The target is a recombinase family protein from Kribbella, possibly a single domain of it.

Target sequence: MTGKAPAVAYVNANLLITESEVTRVRESMARFADEWGYDLDRVHVEDRTSGRSAFNAMVTQLTAEDITTVLVPSLHHFAGIGHPVEVKNHLQLLTAGRVIPTGTT

Starting nanobody, numbered sequentially along the chain: QVQLQESGGGLVQAGGSLRLSCAASGRSFKINTMGWFRQAPGKEREFVAAISLSRDTTNYADSVKGRFTISRDNAKNTVYLQMNSLKPEDTAVYYCAAVILESSPNYDVYWGQGTQVTVSS

This is the structural model for those sequences.
Amino acid sequence: MTGKAPAVAYVNANLLITESEVTRVRESMARFADEWGYDLDRVHVEDRTSGRSAFNAMVTQLTAEDITTVLVPSLHHFAGIGHPVEVKNHLQLLTAGRVIPTGTT
Amino acid sequence: QVQLQESGGGLVQAGGSLRLSCAASGRSFKINTMGWFRQAPGKEREFVAAISLSRDTTNYADSVKGRFTISRDNAKNTVYLQMNSLKPEDTAVYYCAAVILESSPNYDVYWGQGTQVTVSS
Repeated sequence: MTGKAPAVAYVNANLLITESEVTRVRESMARFADEWGYDLDRVHVEDRTSGRSAFNAMVTQLTAEDITTVLVPSLHHFAGIGHPVEVKNHLQLLTAGRVIPTGTT
Repeated sequence: QVQLQESGGGLVQAGGSLRLSCAASGRSFKINTMGWFRQAPGKEREFVAAISLSRDTTNYADSVKGRFTISRDNAKNTVYLQMNSLKPEDTAVYYCAAVILESSPNYDVYWGQGTQVTVSS
């Protein structure tokens, strides 16, 4: 309740081999959020069956809740959506905010 | 379709100021945000600033905070970028951009043609 900035995260699990890797990435992003003062509300995870529905859900949450920070392990996680830098730029424009690569895989 | 027209670029000495304008025209409903990006030679296009429809949310790249101010004049469908204390590293083509969010999660992004800003030392 410390004035932490709200954030959401996006993870493309198709870049990860196992469920334990997904769990480790989620935990690492939570630690990043705690360390840097973000209130991480939700991690949206894309898998083999979701297409881009997790990305779409993230966009809906961002606009509905006026959230301006998106965490992502690296920009390559956007590759299923479009060119990673373009997706970053579009999200930063959409939210008037920031897309922050956390440095995990 | 939305068309974006930038103006106000030019050559200025370091420490000087410029004001960029971007006018939106065409059939634009529900423009969600407008903003500015820039691209220096040999670099990726990078975020500079954005402003929401309500003006409750603005954001700036760290490199421009405290020097640049984004604002909007709703009556003119125009956004402005006031650039103060300009540095040679601010030299770039500045692009206006707009997001239209017709029905979440679907959005469209529109870009202007760019206006050159050159800051000499």

Every structure and binding outcome here is a computed prediction rather than a measurement.

## Positions 105 and 109

Q: What do P105T and V109T do in CDR3 of the starting design, our reference?

A: Predicted binding is much weaker. Pro105 packs against target Asn56 and Val59, whereas threonine keeps only Asn56. Thr109 loses valine's contact with target His90. Both edits add polarity, which may suit these helical surfaces poorly.

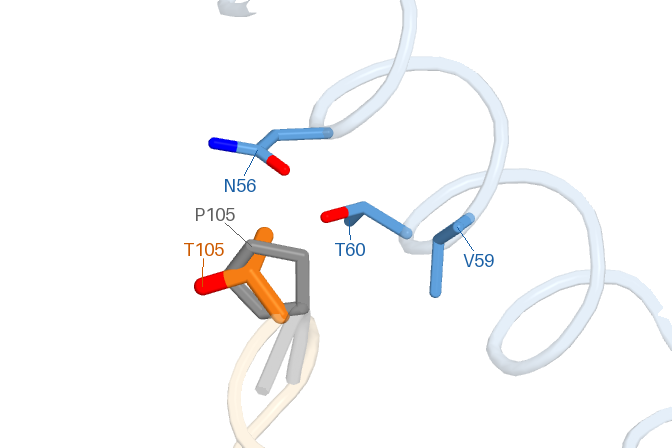
P105T beside target Asn56, Val59 and Thr60, with the old side chain gray, the new one orange and target residues blue. Here and below, any dashes link polar atoms that lie close in one sampled model; the discussion ignores those that don't recur across predictions.

## Positions 34 and 105

Q: How about M34F in CDR1 with P105L?

A: This mutant is predicted to bind much more weakly. Residue 34 only grazes target Leu93 either way. Leu105 gives up proline's packing, and neighboring Ser104 loses its hydrogen bond to target Thr60, suggesting a shifted loop.

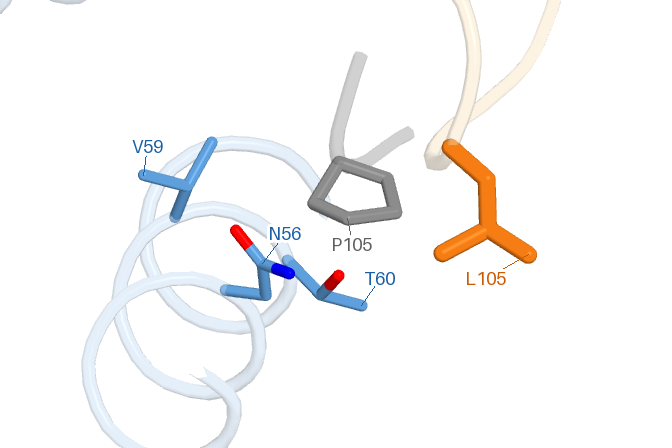
P105L near target Asn56, Val59 and Thr60.

## Positions 99 and 107

Q: What follows from V99W and Y107F in CDR3?

A: Much weaker predicted binding, with no reliable pose. In the reference, Val99 lies against target Leu93 and Leu94, and Tyr107 against Val59, His90 and Leu94. Tryptophan may be too bulky here, though neither edit is isolated.

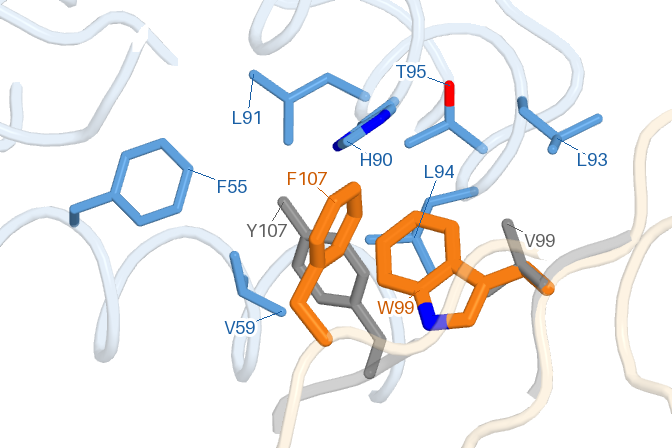
V99W and Y107F overlaid on the reference pose, near target Val59, His90, Leu93 and Leu94.

## Positions 101 and 104

Q: Suppose CDR3 gains positive charge through L101R and S104K?

A: Predicted binding becomes much weaker. Arg101 rests on target Thr63 as leucine does, but Lys104 loses serine's hydrogen bonds to target Thr60 and Thr63. Binder Pro105 also lifts off the helix.

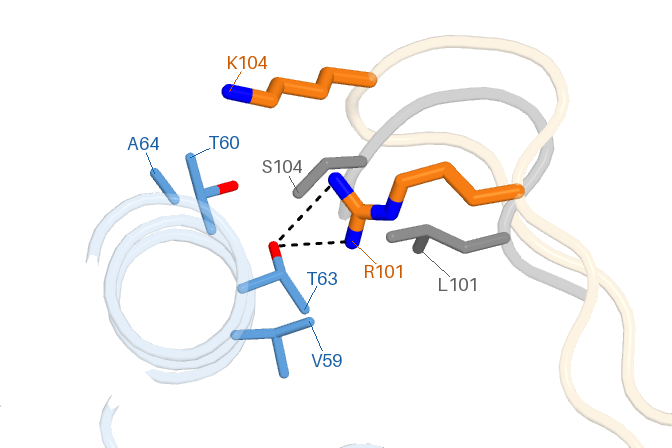
L101R and S104K beside target Thr60, Thr63 and Ala64.

## Positions 57 and 107

Q: And T57F in CDR2 with Y107A?

A: Binding is predicted to be much weaker, and the pose is uncertain. Thr57 only brushes target Thr68, Thr95 and Ala96, while alanine removes the ring covering target Val59, His90 and Leu94. Either edit could be responsible.

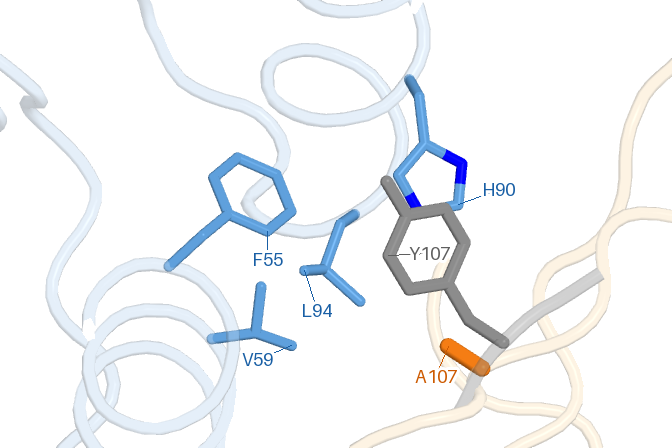
Y107A near target Val59, His90 and Leu94.

## Positions 32 and 102

Q: What about N32W in CDR1 with E102P in CDR3?

A: Predicted binding is stronger, and this mutant becomes the reference. Trp32 retains asparagine's hydrogen bond to the backbone of target Leu94 and adds packing against Thr63 and Leu94, plausibly burying more nonpolar surface. Residue 102 makes no steady contact in either form, though proline might help by stiffening the loop.

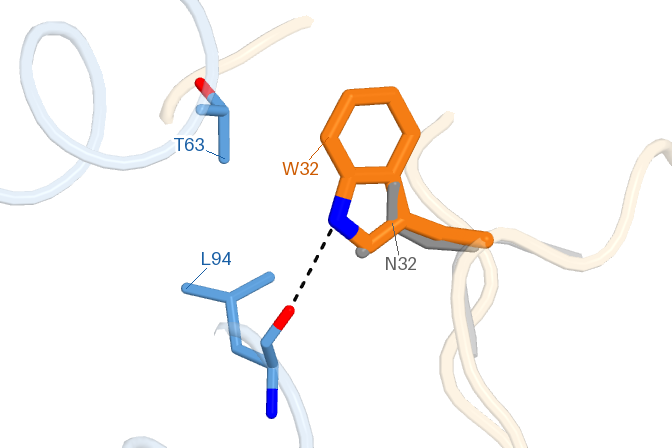
N32W beside target Thr63 and Leu94.

## Positions 35 and 57

Q: How do G35E in CDR1 and T57S fare?

A: The prediction is much weaker binding, without a dependable pose. Gly35 sits close to target Leu93, where glutamate would probably crowd a charge against a hydrophobic side chain. Serine trims a threonine that hardly reaches the target.

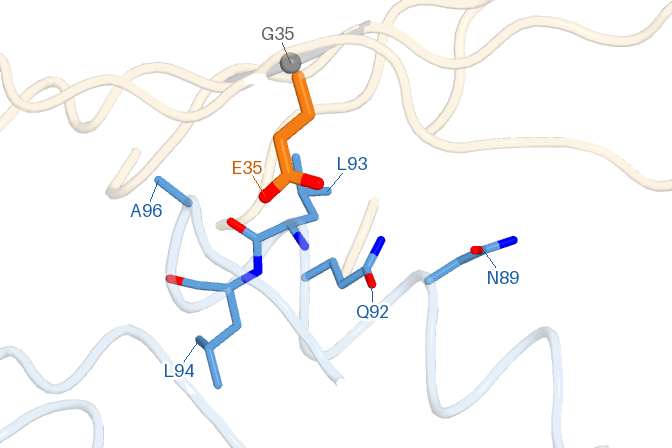
G35E overlaid on the reference pose, near target Asn89, Gln92 and Leu93.

## Positions 97 and 107

Q: What comes of the conservative CDR3 edits A97V and Y107F?

A: Predicted binding is much weaker. Both residues keep their partners: target Leu93 for Val97, and Val59, His90 and Leu94 for Phe107. Further off, binder Phe47 leaves target Gln92 and binder Tyr60 loses a backbone hydrogen bond to target Arg98. The local contacts do not explain the drop.

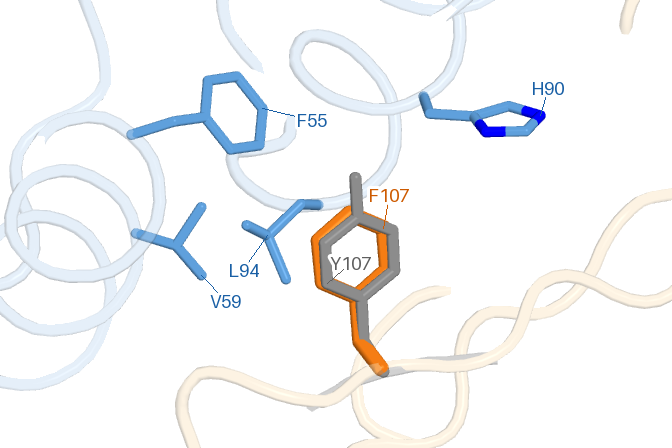
Y107F beside target Val59, His90 and Leu94.

## Positions 33 and 52

Q: What happens with T33S in CDR1 and S52R in CDR2?

A: The mutant is predicted to bind more strongly and takes over as the reference. Ser52 scarcely reaches target Ala96, but arginine forms a salt bridge with Asp66 in a target loop. Ser33 keeps the hydrogen bond to target Leu93's backbone, while shedding threonine's packing there and its bond to Leu94. The salt bridge is the likelier benefit, though it is not tested alone.

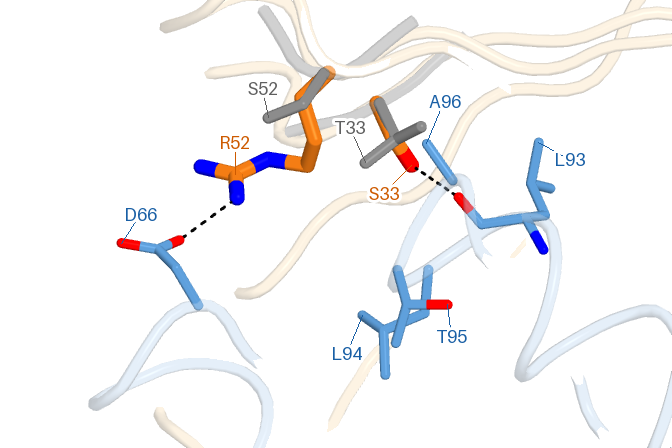
T33S and S52R near target Asp66, Leu93, Leu94 and Ala96.

## Positions 57 and 59

Q: Where do T57F and N59T take CDR2?

A: To stronger predicted binding, so both edits join the reference. Phe57 trades threonine's contact with target Ala96 for packing against Asp66 and Thr68, which its longer reach presumably allows. Thr59, like asparagine, lies on target Ala96 and Gly97 and bonds to the Gly97 backbone. Binder Arg52 now also packs on target Ala96, while Tyr107 and Val109 release target His90.

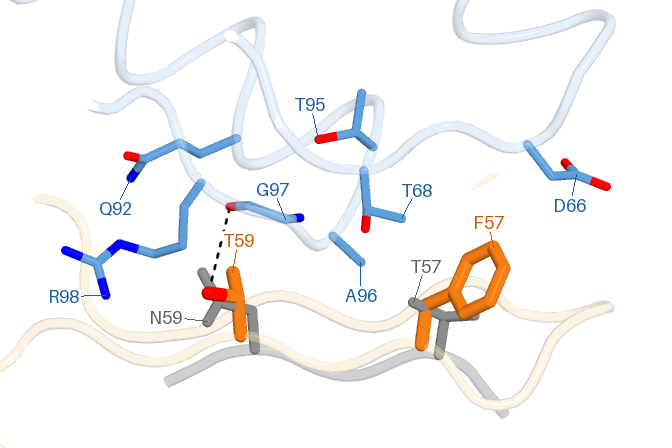
T57F and N59T beside target Asp66, Thr68, Ala96 and Gly97.

## Positions 33 and 50

Q: What if we make S33F and, in CDR2, A50N?

A: Predicted binding is much weaker, and no pose is convincing. Ser33 bonds to target Leu93's backbone, and Ala50 nestles against target Leu93 and Ala96. Both replacements are larger and probably overfill this close fit.

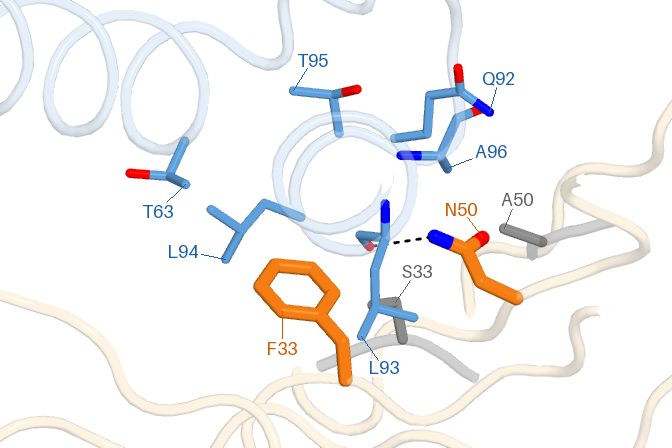
S33F and A50N near target Leu93, Leu94 and Ala96.

## Positions 57 and 104

Q: How does F57L combine with S104E?

A: The model predicts weaker binding. Leucine only skims the loop surface where phenylalanine packs against target Asp66 and Thr68. Glu104 loses serine's hydrogen bond to target Thr63, and binder Pro105 slips off target Val59.

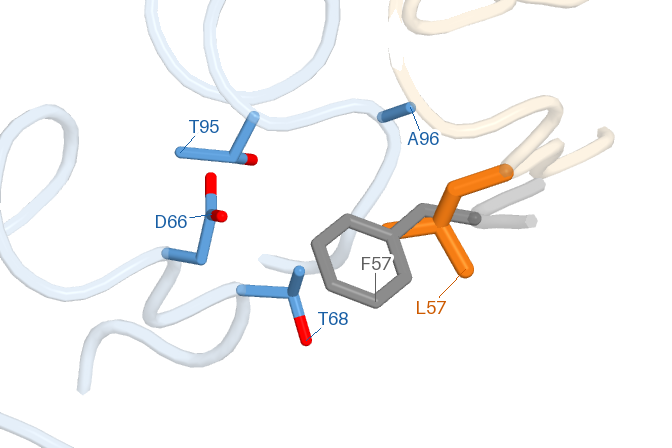
F57L near target Asp66, Thr68 and Ala96.

## Positions 104 and 105

Q: What is the effect of S104P with P105T?

A: Predicted binding is about unchanged, and the reference stays. The hydrogen bond to target Thr63 and the packing on Asn56 and Val59 disappear, leaving both new residues just brushing Thr60. Those contacts appear dispensable in this design.

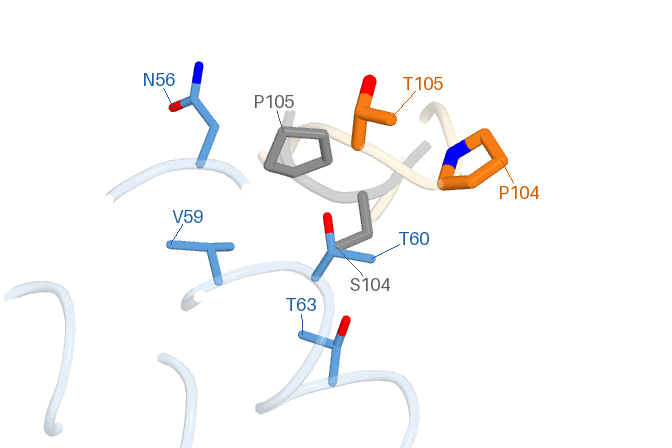
S104P and P105T near target Asn56, Val59, Thr60 and Thr63.

## Positions 32 and 59

Q: What about W32Y with the reversion T59N?

A: Predicted binding is weaker. Tyr32 still packs on target Thr63 and Leu94 but lacks tryptophan's bond to the Leu94 backbone, which binder Ser33 picks up. Asn59 keeps threonine's contacts and adds target Arg98, while binder Arg52 leaves target Ala96. The effects of the edits cannot be separated.

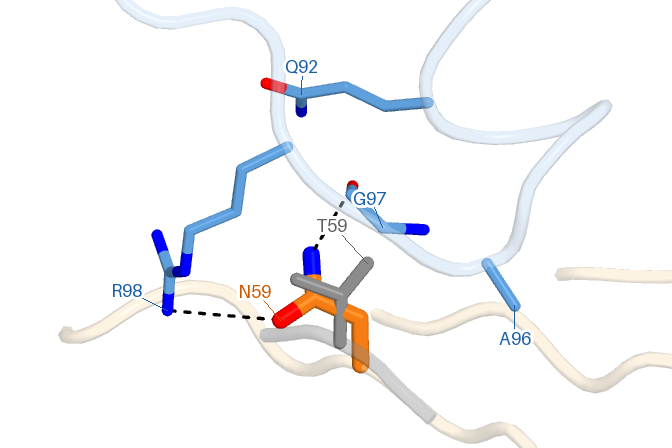
T59N beside target Ala96, Gly97 and Arg98.

## Positions 52 and 105

Q: How do R52Y and P105I turn out?

A: Binding is predicted to be much weaker. Tyr52 bonds to the backbone of target Gln92 and Ala96 but forfeits the Asp66 salt bridge. Binder Arg55 and Ala50 lose packing too, and Ile105 keeps only target Asn56. Since the previous mutant at 105 holds level, the disturbed CDR2 is the likelier cause.

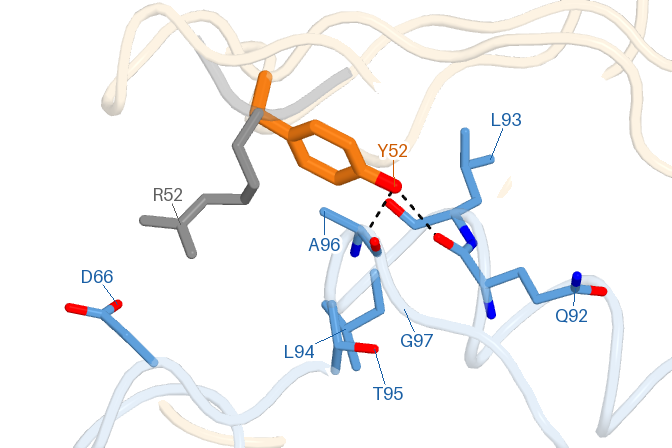
R52Y near target Asp66, Gln92, Thr95 and Ala96.

## Positions 57 and 101

Q: What do the tyrosines of F57Y and L101Y bring?

A: Little change in predicted binding, so neither is kept. Tyr57 holds target Thr68 but not Asp66, and Tyr101 loses leucine's contact with target Thr63. New packing of binder Ser104 on target Thr60 and binder Val109 on target His90 may compensate.

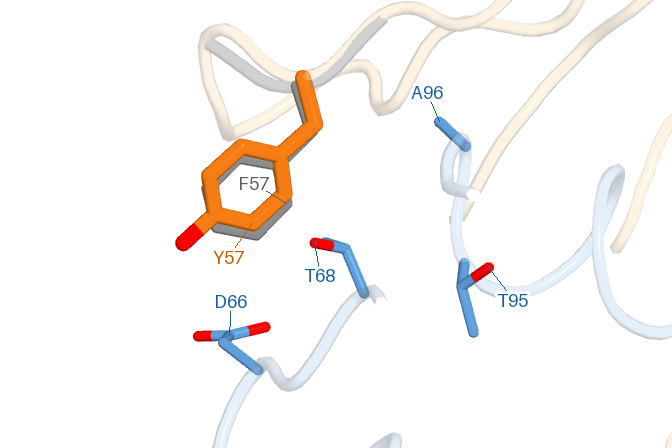
F57Y beside target Asp66 and Thr68.

## Positions 104 and 107

Q: And S104K with Y107S?

A: Predicted binding stays about level, and the reference stands. Lys104 loses the bond to target Thr63, and Ser107 abandons the ring's packing on target Val59 and Leu94. Binder Phe37, Ala97 and Val99 also lose contacts, while Pro102 gains target Thr63. The contacts do not explain this tolerance, but earlier failures involving 104 or 107 may reflect their partner edits or backgrounds.

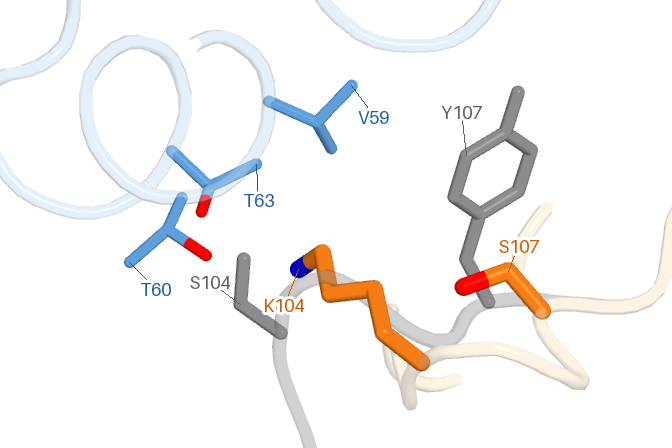
S104K and Y107S near target Val59, Thr60 and Thr63, with the reference binder overlaid on the mutant's pose.

## What the target wants

The best design carries N32W, T33S, S52R, T57F, N59T and E102P. It has a confidently modelled interface and much stronger predicted binding than the start.

Final sequence: QVQLQESGGGLVQAGGSLRLSCAASGRSFKIWSMGWFRQAPGKEREFVAAIRLSRDFTTYADSVKGRFTISRDNAKNTVYLQMNSLKPEDTAVYYCAAVILPSSPNYDVYWGQGTQVTVSS

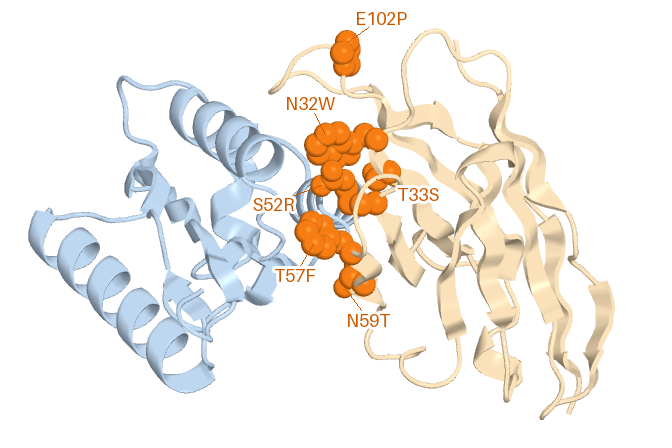
The final complex, with the target pale blue, the binder pale orange and side chains that differ from the start as orange spheres.

The predictions favor a close fit around target Leu93 and Leu94. On the binder, that means tryptophan at 32 for packing and a backbone hydrogen bond, a small hydroxyl side chain at 33, and compact residues at 35, 50, 97 and 99. Framework Phe37 and Phe47 cover the same helix.

Along the target's loops, they favor binder Arg52 joining Arg55 at target Asp66, an aromatic ring at 57 against target Thr68, and threonine at 59 against target Ala96 and Gly97. Binder Asp62 pairs with target Arg98.

Binder positions 101, 104, 105 and 107 tolerate some edits in the improved design, though none brings a predicted gain. The predictions argue against added bulk or charge beside target Leu93 and against giving up Arg52's salt bridge. Because every edit is tested in a pair, these preferences remain inferences.